User: A cysteine sits beside a methionine on a helix of my target, a group-specific protein from Bacillaceae. How does my 90-residue minibinder meet that surface?

Target: MFDLEALKEMRRQADEISYACMSRQFFRDEKSLKQALDHICRTLGMFTDMEIKKLKGENIPYDPQSYMRGRMSLAYNAVMNSQEDDQYPA

Starting binder: MEEELEELEEAEEELEEAAEGGDDDKDEIRVLQYAIIFLAKAFKILFDLYEEVLDDGGDGETYRRFVERVIERIIRVIRLVREFRRRRRG

Structure prediction before any mutation:
């Protein structure tokens, strides 16, 4: 069950992740990108499983919102921390 | 909506081209970046569609068809990325 605030937060995070990857990305750490990808894939896997179950008329036995919000936050942090590897001379 | 799906298709094509490149670390980073961009765009579409169902319900069958199209593309991309990463590992 998704509330509107959780959807907006995850949508914003997805938008910022996409923008970071499309803009002037300097990703030194391949591991950070792999972590972000893993979290995003697991989020989409949960959402996809939920939608498949709905199409088949099956029950959804767990809380996909809580799982997906946690994974999206981890993906967001992984992408943004890779940008922090850019040394800023301050 | 249809314009967003075209953008998703373009992102998938770029990912497929990057996965065919075959160079080492640079190509893997590009594949990871393009995969993240694709998945983030797919999330935005799915969240927008889900939000529309929550708001007014409208014609749920039409929205479900769009969700199915996006999910099928997500599944293809996830498999492509897993195949690419599997080849690099071993």
């Amino acid at each position: 069950m998704f509330d509107l605030e959780a959807l907006k937060e995850m949508r914003r995070q997805a938008d910022e992740i996409s923008y970071a990857c499309m803009s002037r990305q300097f990703f030194r750490d391949e591991k950070s990108l792999k972590q972000a990808l893993d979290h995003i894939c697991r989020t989409l896997g949960m959402f996809t499983d939920m939608e498949i179950k709905k199409l088949k008329g099956e029950n959804i036995p767990y809380d996909p919102q809580s799982y997906m919000r946690g994974r999206m936050s981890l993906a967001y942090n992984a992408v943004m921390n890779s940008q922090e590897d850019d040394q800023y001379p301050a | 909506m249809e314009e967003e799906l075209e953008e998703l298709e373009e992102a998938e094509e770029e990912l497929e081209e990057a996965a065919e490149g075959g160079d080492d670390d640079k190509d893997e980073i590009r594949v990871l970046q393009y995969a993240i961009i694709f998945l983030a765009k797919a999330f935005k579409i799915l969240f927008d569609l889900y939000e529309e169902v929550l708001d007014d319900g409208g014609d749920g069958e039409t929205y479900r068809r769009f969700v199915e199209r996006v999910i099928e593309r997500i599944i293809r991309v996830i498999r492509l990325v897993r195949e690419f990463r599997r080849r690099r590992r071993g």

Advisor: Binder helix 2 runs from that cysteine, target C21, across nonpolar target residues such as L37, I40 and L44, to the charged pair R11 and D15. Helix 3 adds contacts alongside. Every structure and binding effect here comes from computation rather than experiment.

User: I'm deciding whether to order the E28D, I36V variant. Does it bind better or worse than the start?

Advisor: Neither; predicted binding is about the same. Binder D28 loses the salt bridge to target K34 and stays near the like-charged E30. The smaller valine keeps target C21 and L37 but loses I40. The start remains the working design, the base for further replacements.

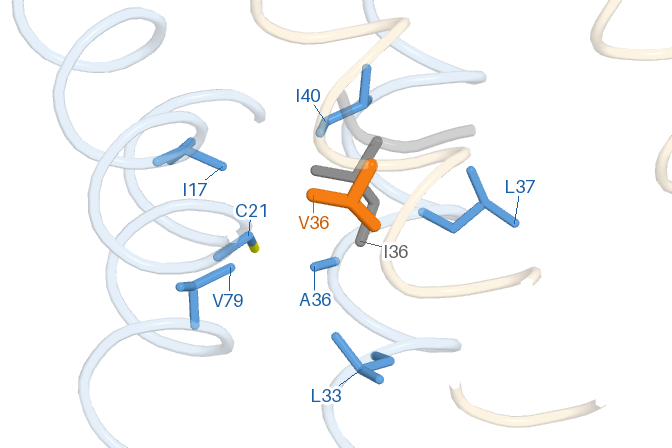
I36V near target C21, L37 and I40, with the old side chain gray, the new one orange and target residues blue. The close-ups each come from a single predicted structure, whose polar contacts are dashed; the discussion ignores those that don't recur across predictions.

User: What consequence do L32I, L39W and Y50F have?

Advisor: Predicted binding becomes weaker. The variant has no reliable modelled placement, so its contacts are unknown. Tryptophan may crowd target I40 and L44, where binder L39 rests, but that is a guess.

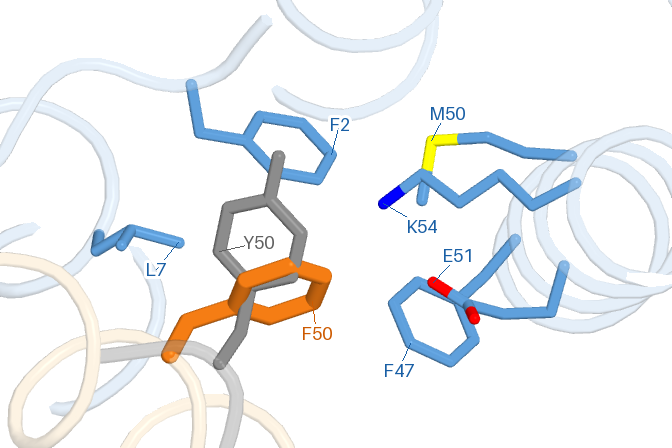
Y50F near target F2, L7 and F47.

User: Do Y50A and E51I make the binder stickier?

Advisor: Yes, it is predicted to be stickier, and this becomes the working design. Binder A50 keeps only target L7, giving up F2 and F47. Binder I51 forfeits a salt bridge to target R11 but extends its packing from L4 to L7, K8 and R11. Leucines and the carbon stems of basic residues plausibly suit isoleucine, though either replacement could contribute.

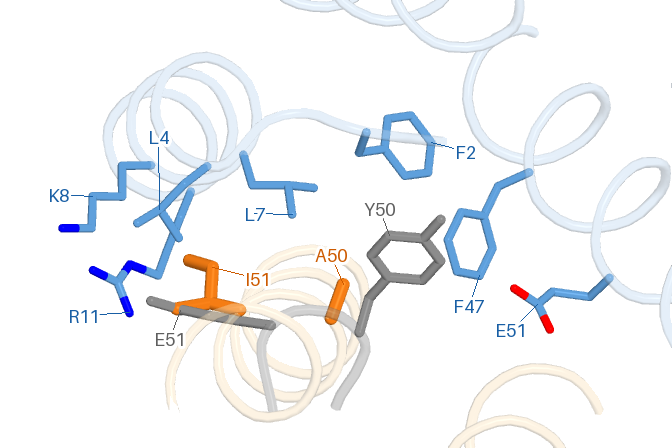
E51I and Y50A beside target L4, L7, K8 and R11.

User: Consider Y63H, I71L and I74V. Do they raise, lower or preserve binding?

Advisor: They preserve it in the prediction. Binder positions 63 and 71 both let go of target E51, costing a hydrogen bond, while L71 keeps target T48 and V74 keeps target L44. Helix 2 regains some packing, which may compensate.

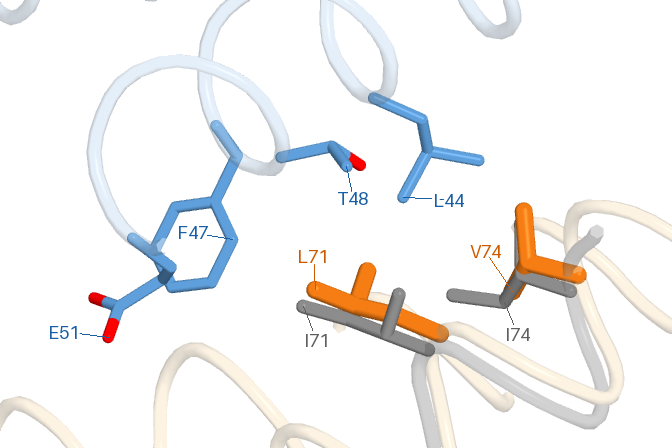
I71L and I74V facing target L44, T48 and E51.

User: What happens with L32M, L46E, L54F and R85M?

Advisor: Predicted binding probably stays level. Binder M32 adds target E30 and L37, and M85 replaces a like-charge approach to target K34 with packing. Binder E46 still meets target F47, while F54 shifts from target L7 to L4. These changes bring no net benefit and are not kept.

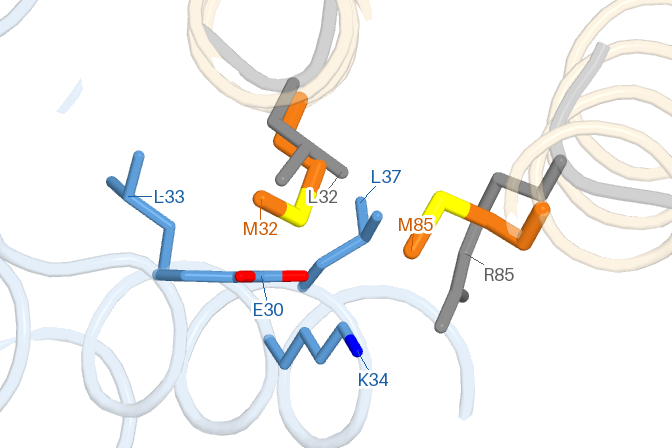
L32M and R85M around target E30, L33, K34 and L37.

User: If F47W, E68D and I78V were made, would binding suffer?

Advisor: Yes, it is expected to suffer. Binder W47 keeps target M10, R11 and M68 and adds L7, though its larger ring may fit less comfortably. Binder V78 loses target L44 and only grazes C41, and position 68 loses a faint touch on target L55.

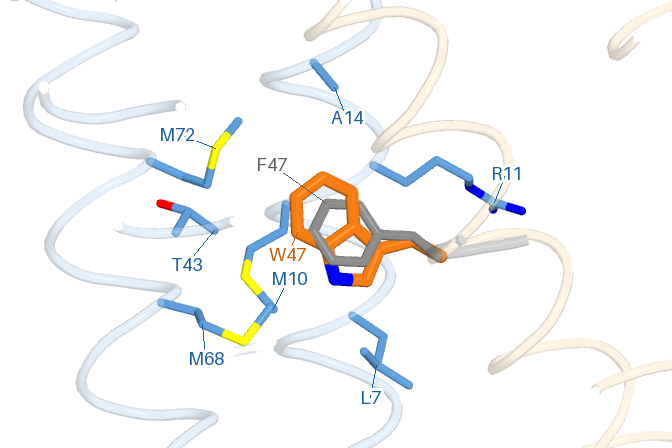
F47W among target L7, M10, R11 and M68.

User: Would an I37V, L39I, F47Q variant bind better or worse than the working design?

Advisor: Worse; modelled binding drops. Binder V37 retains target C21 and M22, and I39 adds target C41 and L44. Glutamine at 47 hydrogen-bonds to the backbone of target R11 but loses M68. This methionine-lined spot may prefer phenylalanine to both a polar amide and a larger ring, though neither is tried alone.

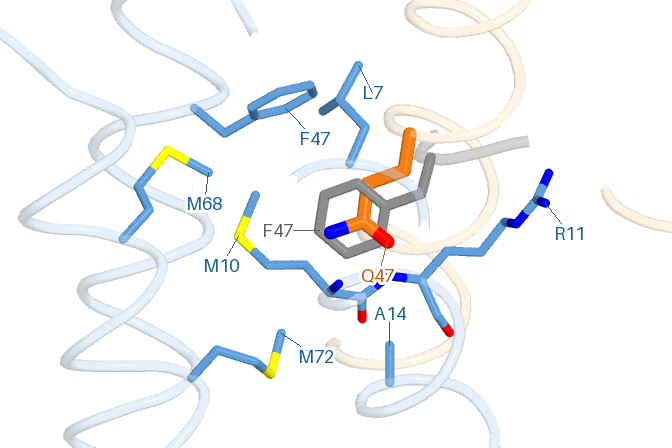
F47Q near target M10, R11 and M68.

User: What do Q33R and I36A do to binding?

Advisor: Binding is predicted to weaken. Binder R33 keeps the hydrogen bond to the target's C21 backbone and adds one to M22, but loses F27. Binder I36 packs against target C21, L33 and L37, whereas alanine hardly reaches that patch, plausibly leaving a hollow.

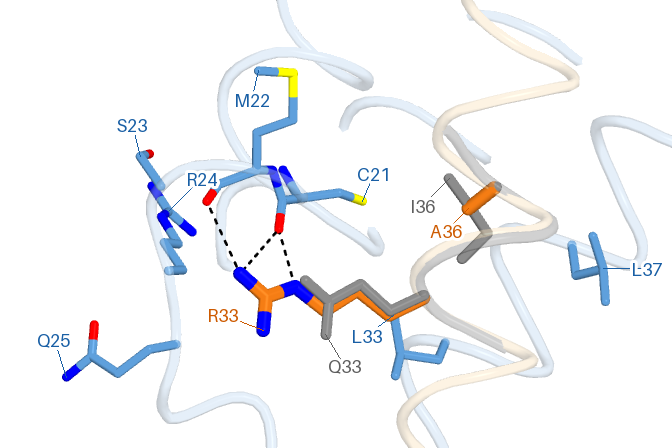
Q33R and I36A beside target C21, M22, L33 and L37.

User: Is the binder stickier with Y34I, I51L and Y63F?

Advisor: No, it is computed to be less sticky. Binder L51 keeps target L7 and K8 but loses L4 and R11, suggesting that branching matters here. Without tyrosine's hydroxyl, binder F63 cannot hydrogen-bond to target E51. Position 34 has no lasting contact either way.

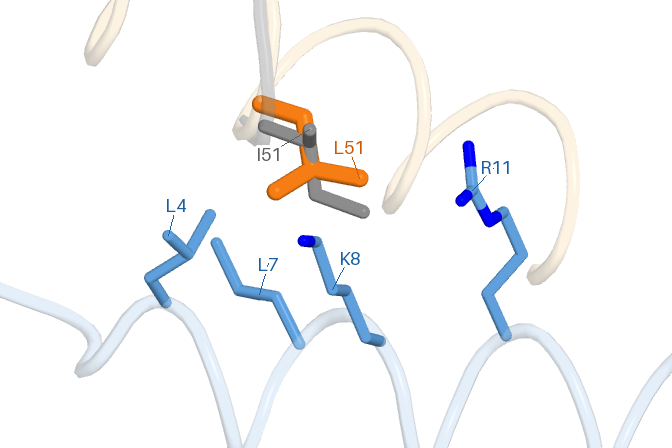
I51L facing target L4, L7, K8 and R11.

User: Take L15F, D25P, Q33R and F38A. Do they raise, lower or preserve binding?

Advisor: They raise predicted binding, and all four enter the working design. Only binder R33 steadily touches the target, hydrogen-bonding to the backbone of C21 and S23 and packing on C21 and F26. Arginine's long, donor-rich side chain suits backbone oxygens. Yet Q33R also appears in the weaker variant with I36A, and the other replacements may act through the binder's fold, so credit remains uncertain.

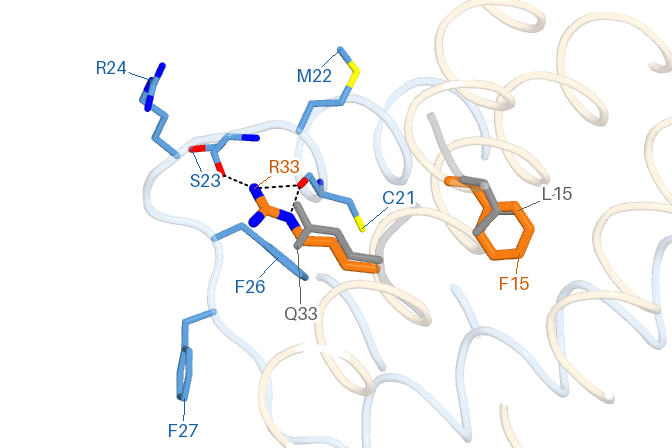
Q33R and L15F, with target C21, S23 and F26.

User: What happens when the binder carries L32F, L39F and K41Y?

Advisor: Predicted binding probably deteriorates, by a large margin. Binder F32 adds target E30 and L37, F39 adds target L37, C41 and L44, and Y41 stays on target M22. The extra contacts don't explain the decline. The rings may wedge the helix out of position, since binder R33 stops packing on target C21.

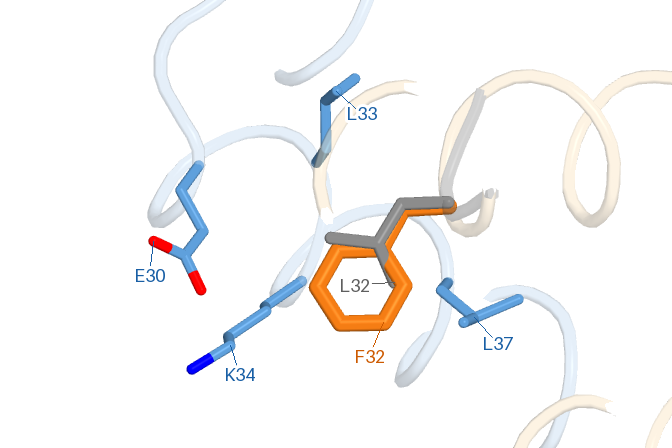
L32F against target E30, L33, K34 and L37.

User: Would binding suffer from F43L, E68R and V81L?

Advisor: No, it is predicted to improve greatly, making this the working design. Binder L43 keeps target I40, T43 and L44 and adds M72, which binder F47 now also reaches. Dropping the rigid ring may let the helix settle more snugly. Binder L81 packs on target L37, which valine only brushes, while R68 has no steady partner. No replacement is isolated.

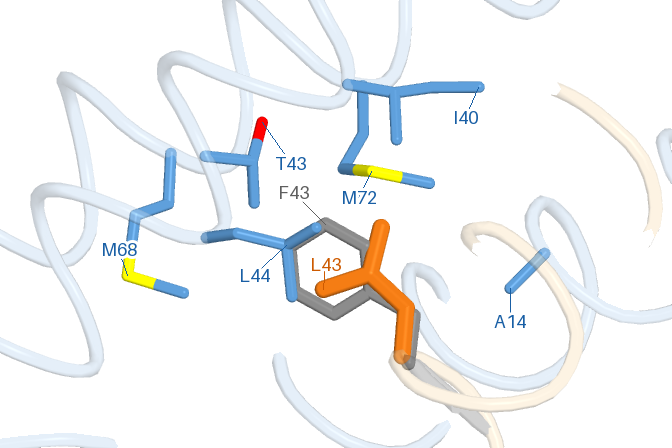
F43L among target I40, T43, L44 and M72.

User: Suppose I order R33E, K41R, L46F and Y63K together. Better or worse?

Advisor: Much worse, by prediction. Glutamate cannot donate binder R33's hydrogen bonds to the backbone of target C21 and S23, and packs only on target L33. Binder K63 loses target E51 despite its opposite charge. Binder F46 adds target L44, and R41 stays peripheral. Y63H also loses target E51 without an overall decline, so position 33 seems the likelier cause.

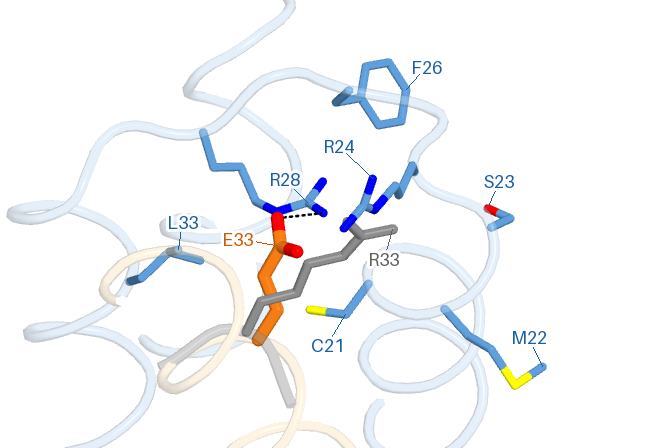
R33E near target C21, S23, F26 and L33.

User: What consequence do E28N, I36V and V67T have?

Advisor: Computed binding becomes weaker. Binder N28 turns a like-charge encounter with target E30 into a hydrogen bond, but V36 loses target L33, T67 loses its light contacts, and binder I71 leaves target T48. Since the earlier I36V variant holds level, the valine alone may not explain this.

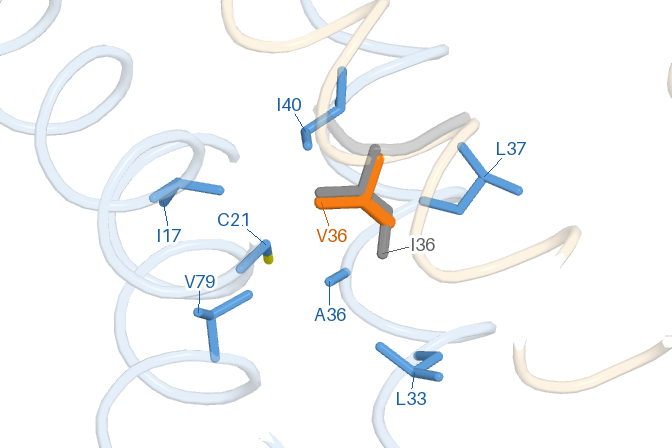
I36V beside target C21, L33 and L37.

User: Do V53I and D55E make it stickier?

Advisor: No, it is predicted to be about equally sticky. The longer binder E55 packs on target L4 and forms a salt bridge with K8, while position 53 stays out of contact. A bridge at the edge may gain little over contact with water.

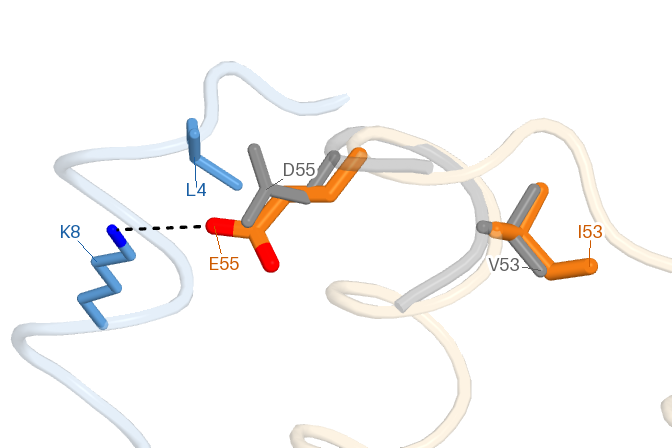
D55E and V53I, with target L4 and K8.

User: Consider I37Q, K44Y and I71H. Where does binding go?

Advisor: They lower it in the prediction. Binder Q37 adds hydrogen bonds to target S18 while keeping C21 and M22, and H71 adds one to target T48. Binder Y44 packs on target R11 and D15 but loses lysine's salt bridge to D15. The new bonds may not repay that loss and the cost of burying polar groups.

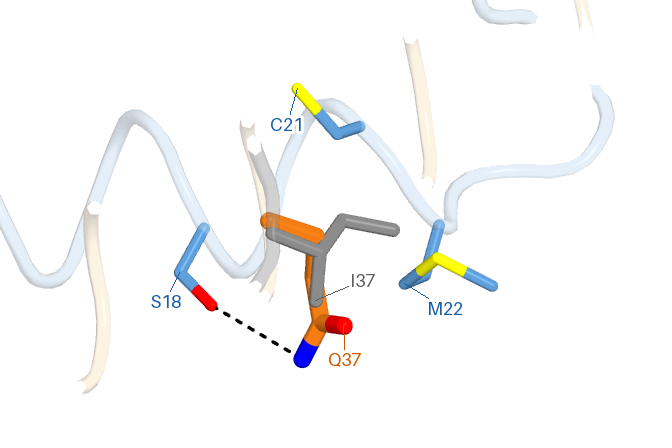
I37Q beside target S18, C21 and M22.

User: What happens with L43M, A50P and I71V?

Advisor: Modelled binding probably deteriorates. Binder M43 meets the same target residues as leucine, and P50 still touches target L7, while V71 nearly loses target T48. Proline may distort helix 2, though the contacts don't show this.

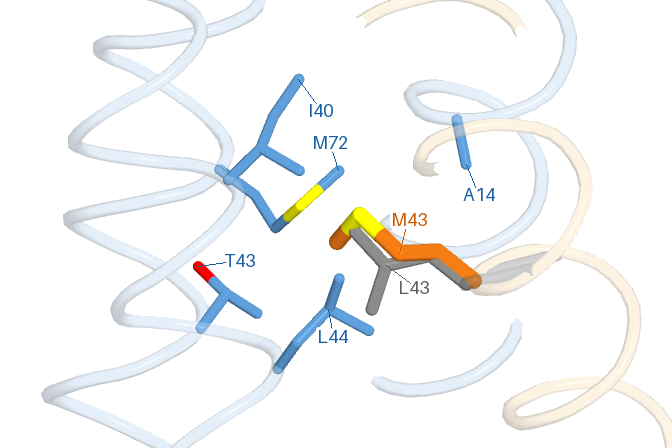
L43M among target I40, T43, L44 and M72.

User: If E28D, A40V, I74T and R85Q were made, would binding suffer?

Advisor: No, it is expected to hold steady. Binder V40 adds target A14 and I40 to alanine's I17 and S18, while binder L43 loses that I40 contact. Binder T74 keeps target L44, D28 stays near target E30, and Q85 removes the like charge near target K34. Gains and losses may cancel.

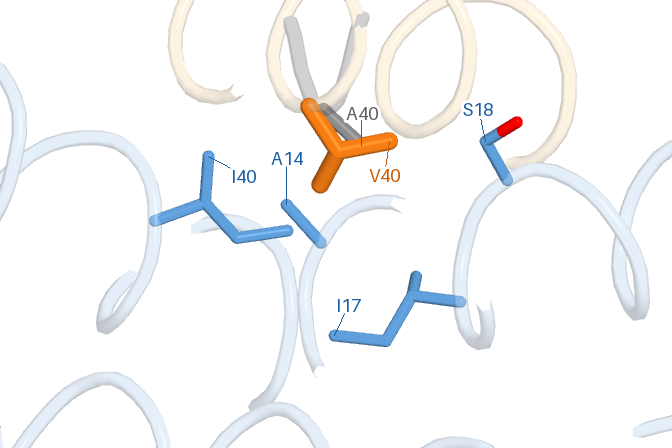
A40V facing target A14, I17, S18 and I40.

User: Would an A35W, K44D, L46W, I51Y variant bind better or worse?

Advisor: Far worse in the prediction, with no dependable bound arrangement. Aspartate would put a negative charge where binder K44 pairs with target D15, and the large rings could crowd target L37, F47 and the L4 patch. These are inferences from the working design's contacts.

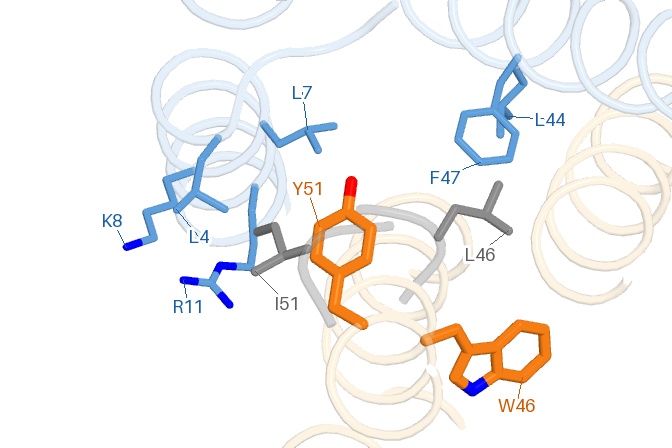
L46W and I51Y laid onto the earlier design's pose, near target L4, L7, R11 and F47.

User: Which design comes out best?

Advisor: The working design carrying L15F, D25P, Q33R, F38A, F43L, Y50A, E51I, E68R and V81L. Its interface is modelled with confidence, and its predicted binding is far better than the start's.

Final binder: MEEELEELEEAEEEFEEAAEGGDDPKDEIRVLRYAIIALAKALKILFDLAIEVLDDGGDGETYRRFVRRVIERIIRVIRLLREFRRRRRG

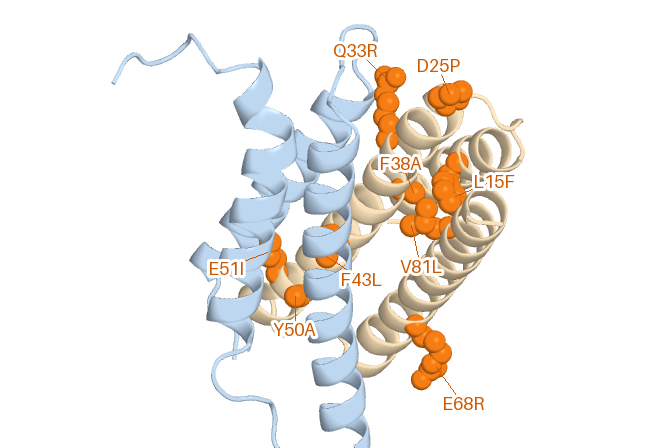
The final complex, with the target pale blue, the binder pale orange and side chains that differ from the start as orange spheres.

User: So what does this target want from a binder?

Advisor: The predictions favor a nonpolar stripe along binder helix 2, though grouped replacements make each preference tentative. It has isoleucines at 36 and 37 around target C21, leucines at 39 and 43 against target I40 and L44, and phenylalanine at 47 among the target's methionines. Alanine at 50 with isoleucine at 51 covers the patch around target L7, and binder L81 adds support at target L37.

The favored polar anchors are binder R33 against the backbone of target C21 and S23, K44 opposite target D15, and D48 opposite target R11. The predictions argue against aromatic bulk at binder 32, 39 and 46, acids at 33 and 44, alanine at 36 and proline at 50. Extra contacts or edge salt bridges do not by themselves improve predicted binding.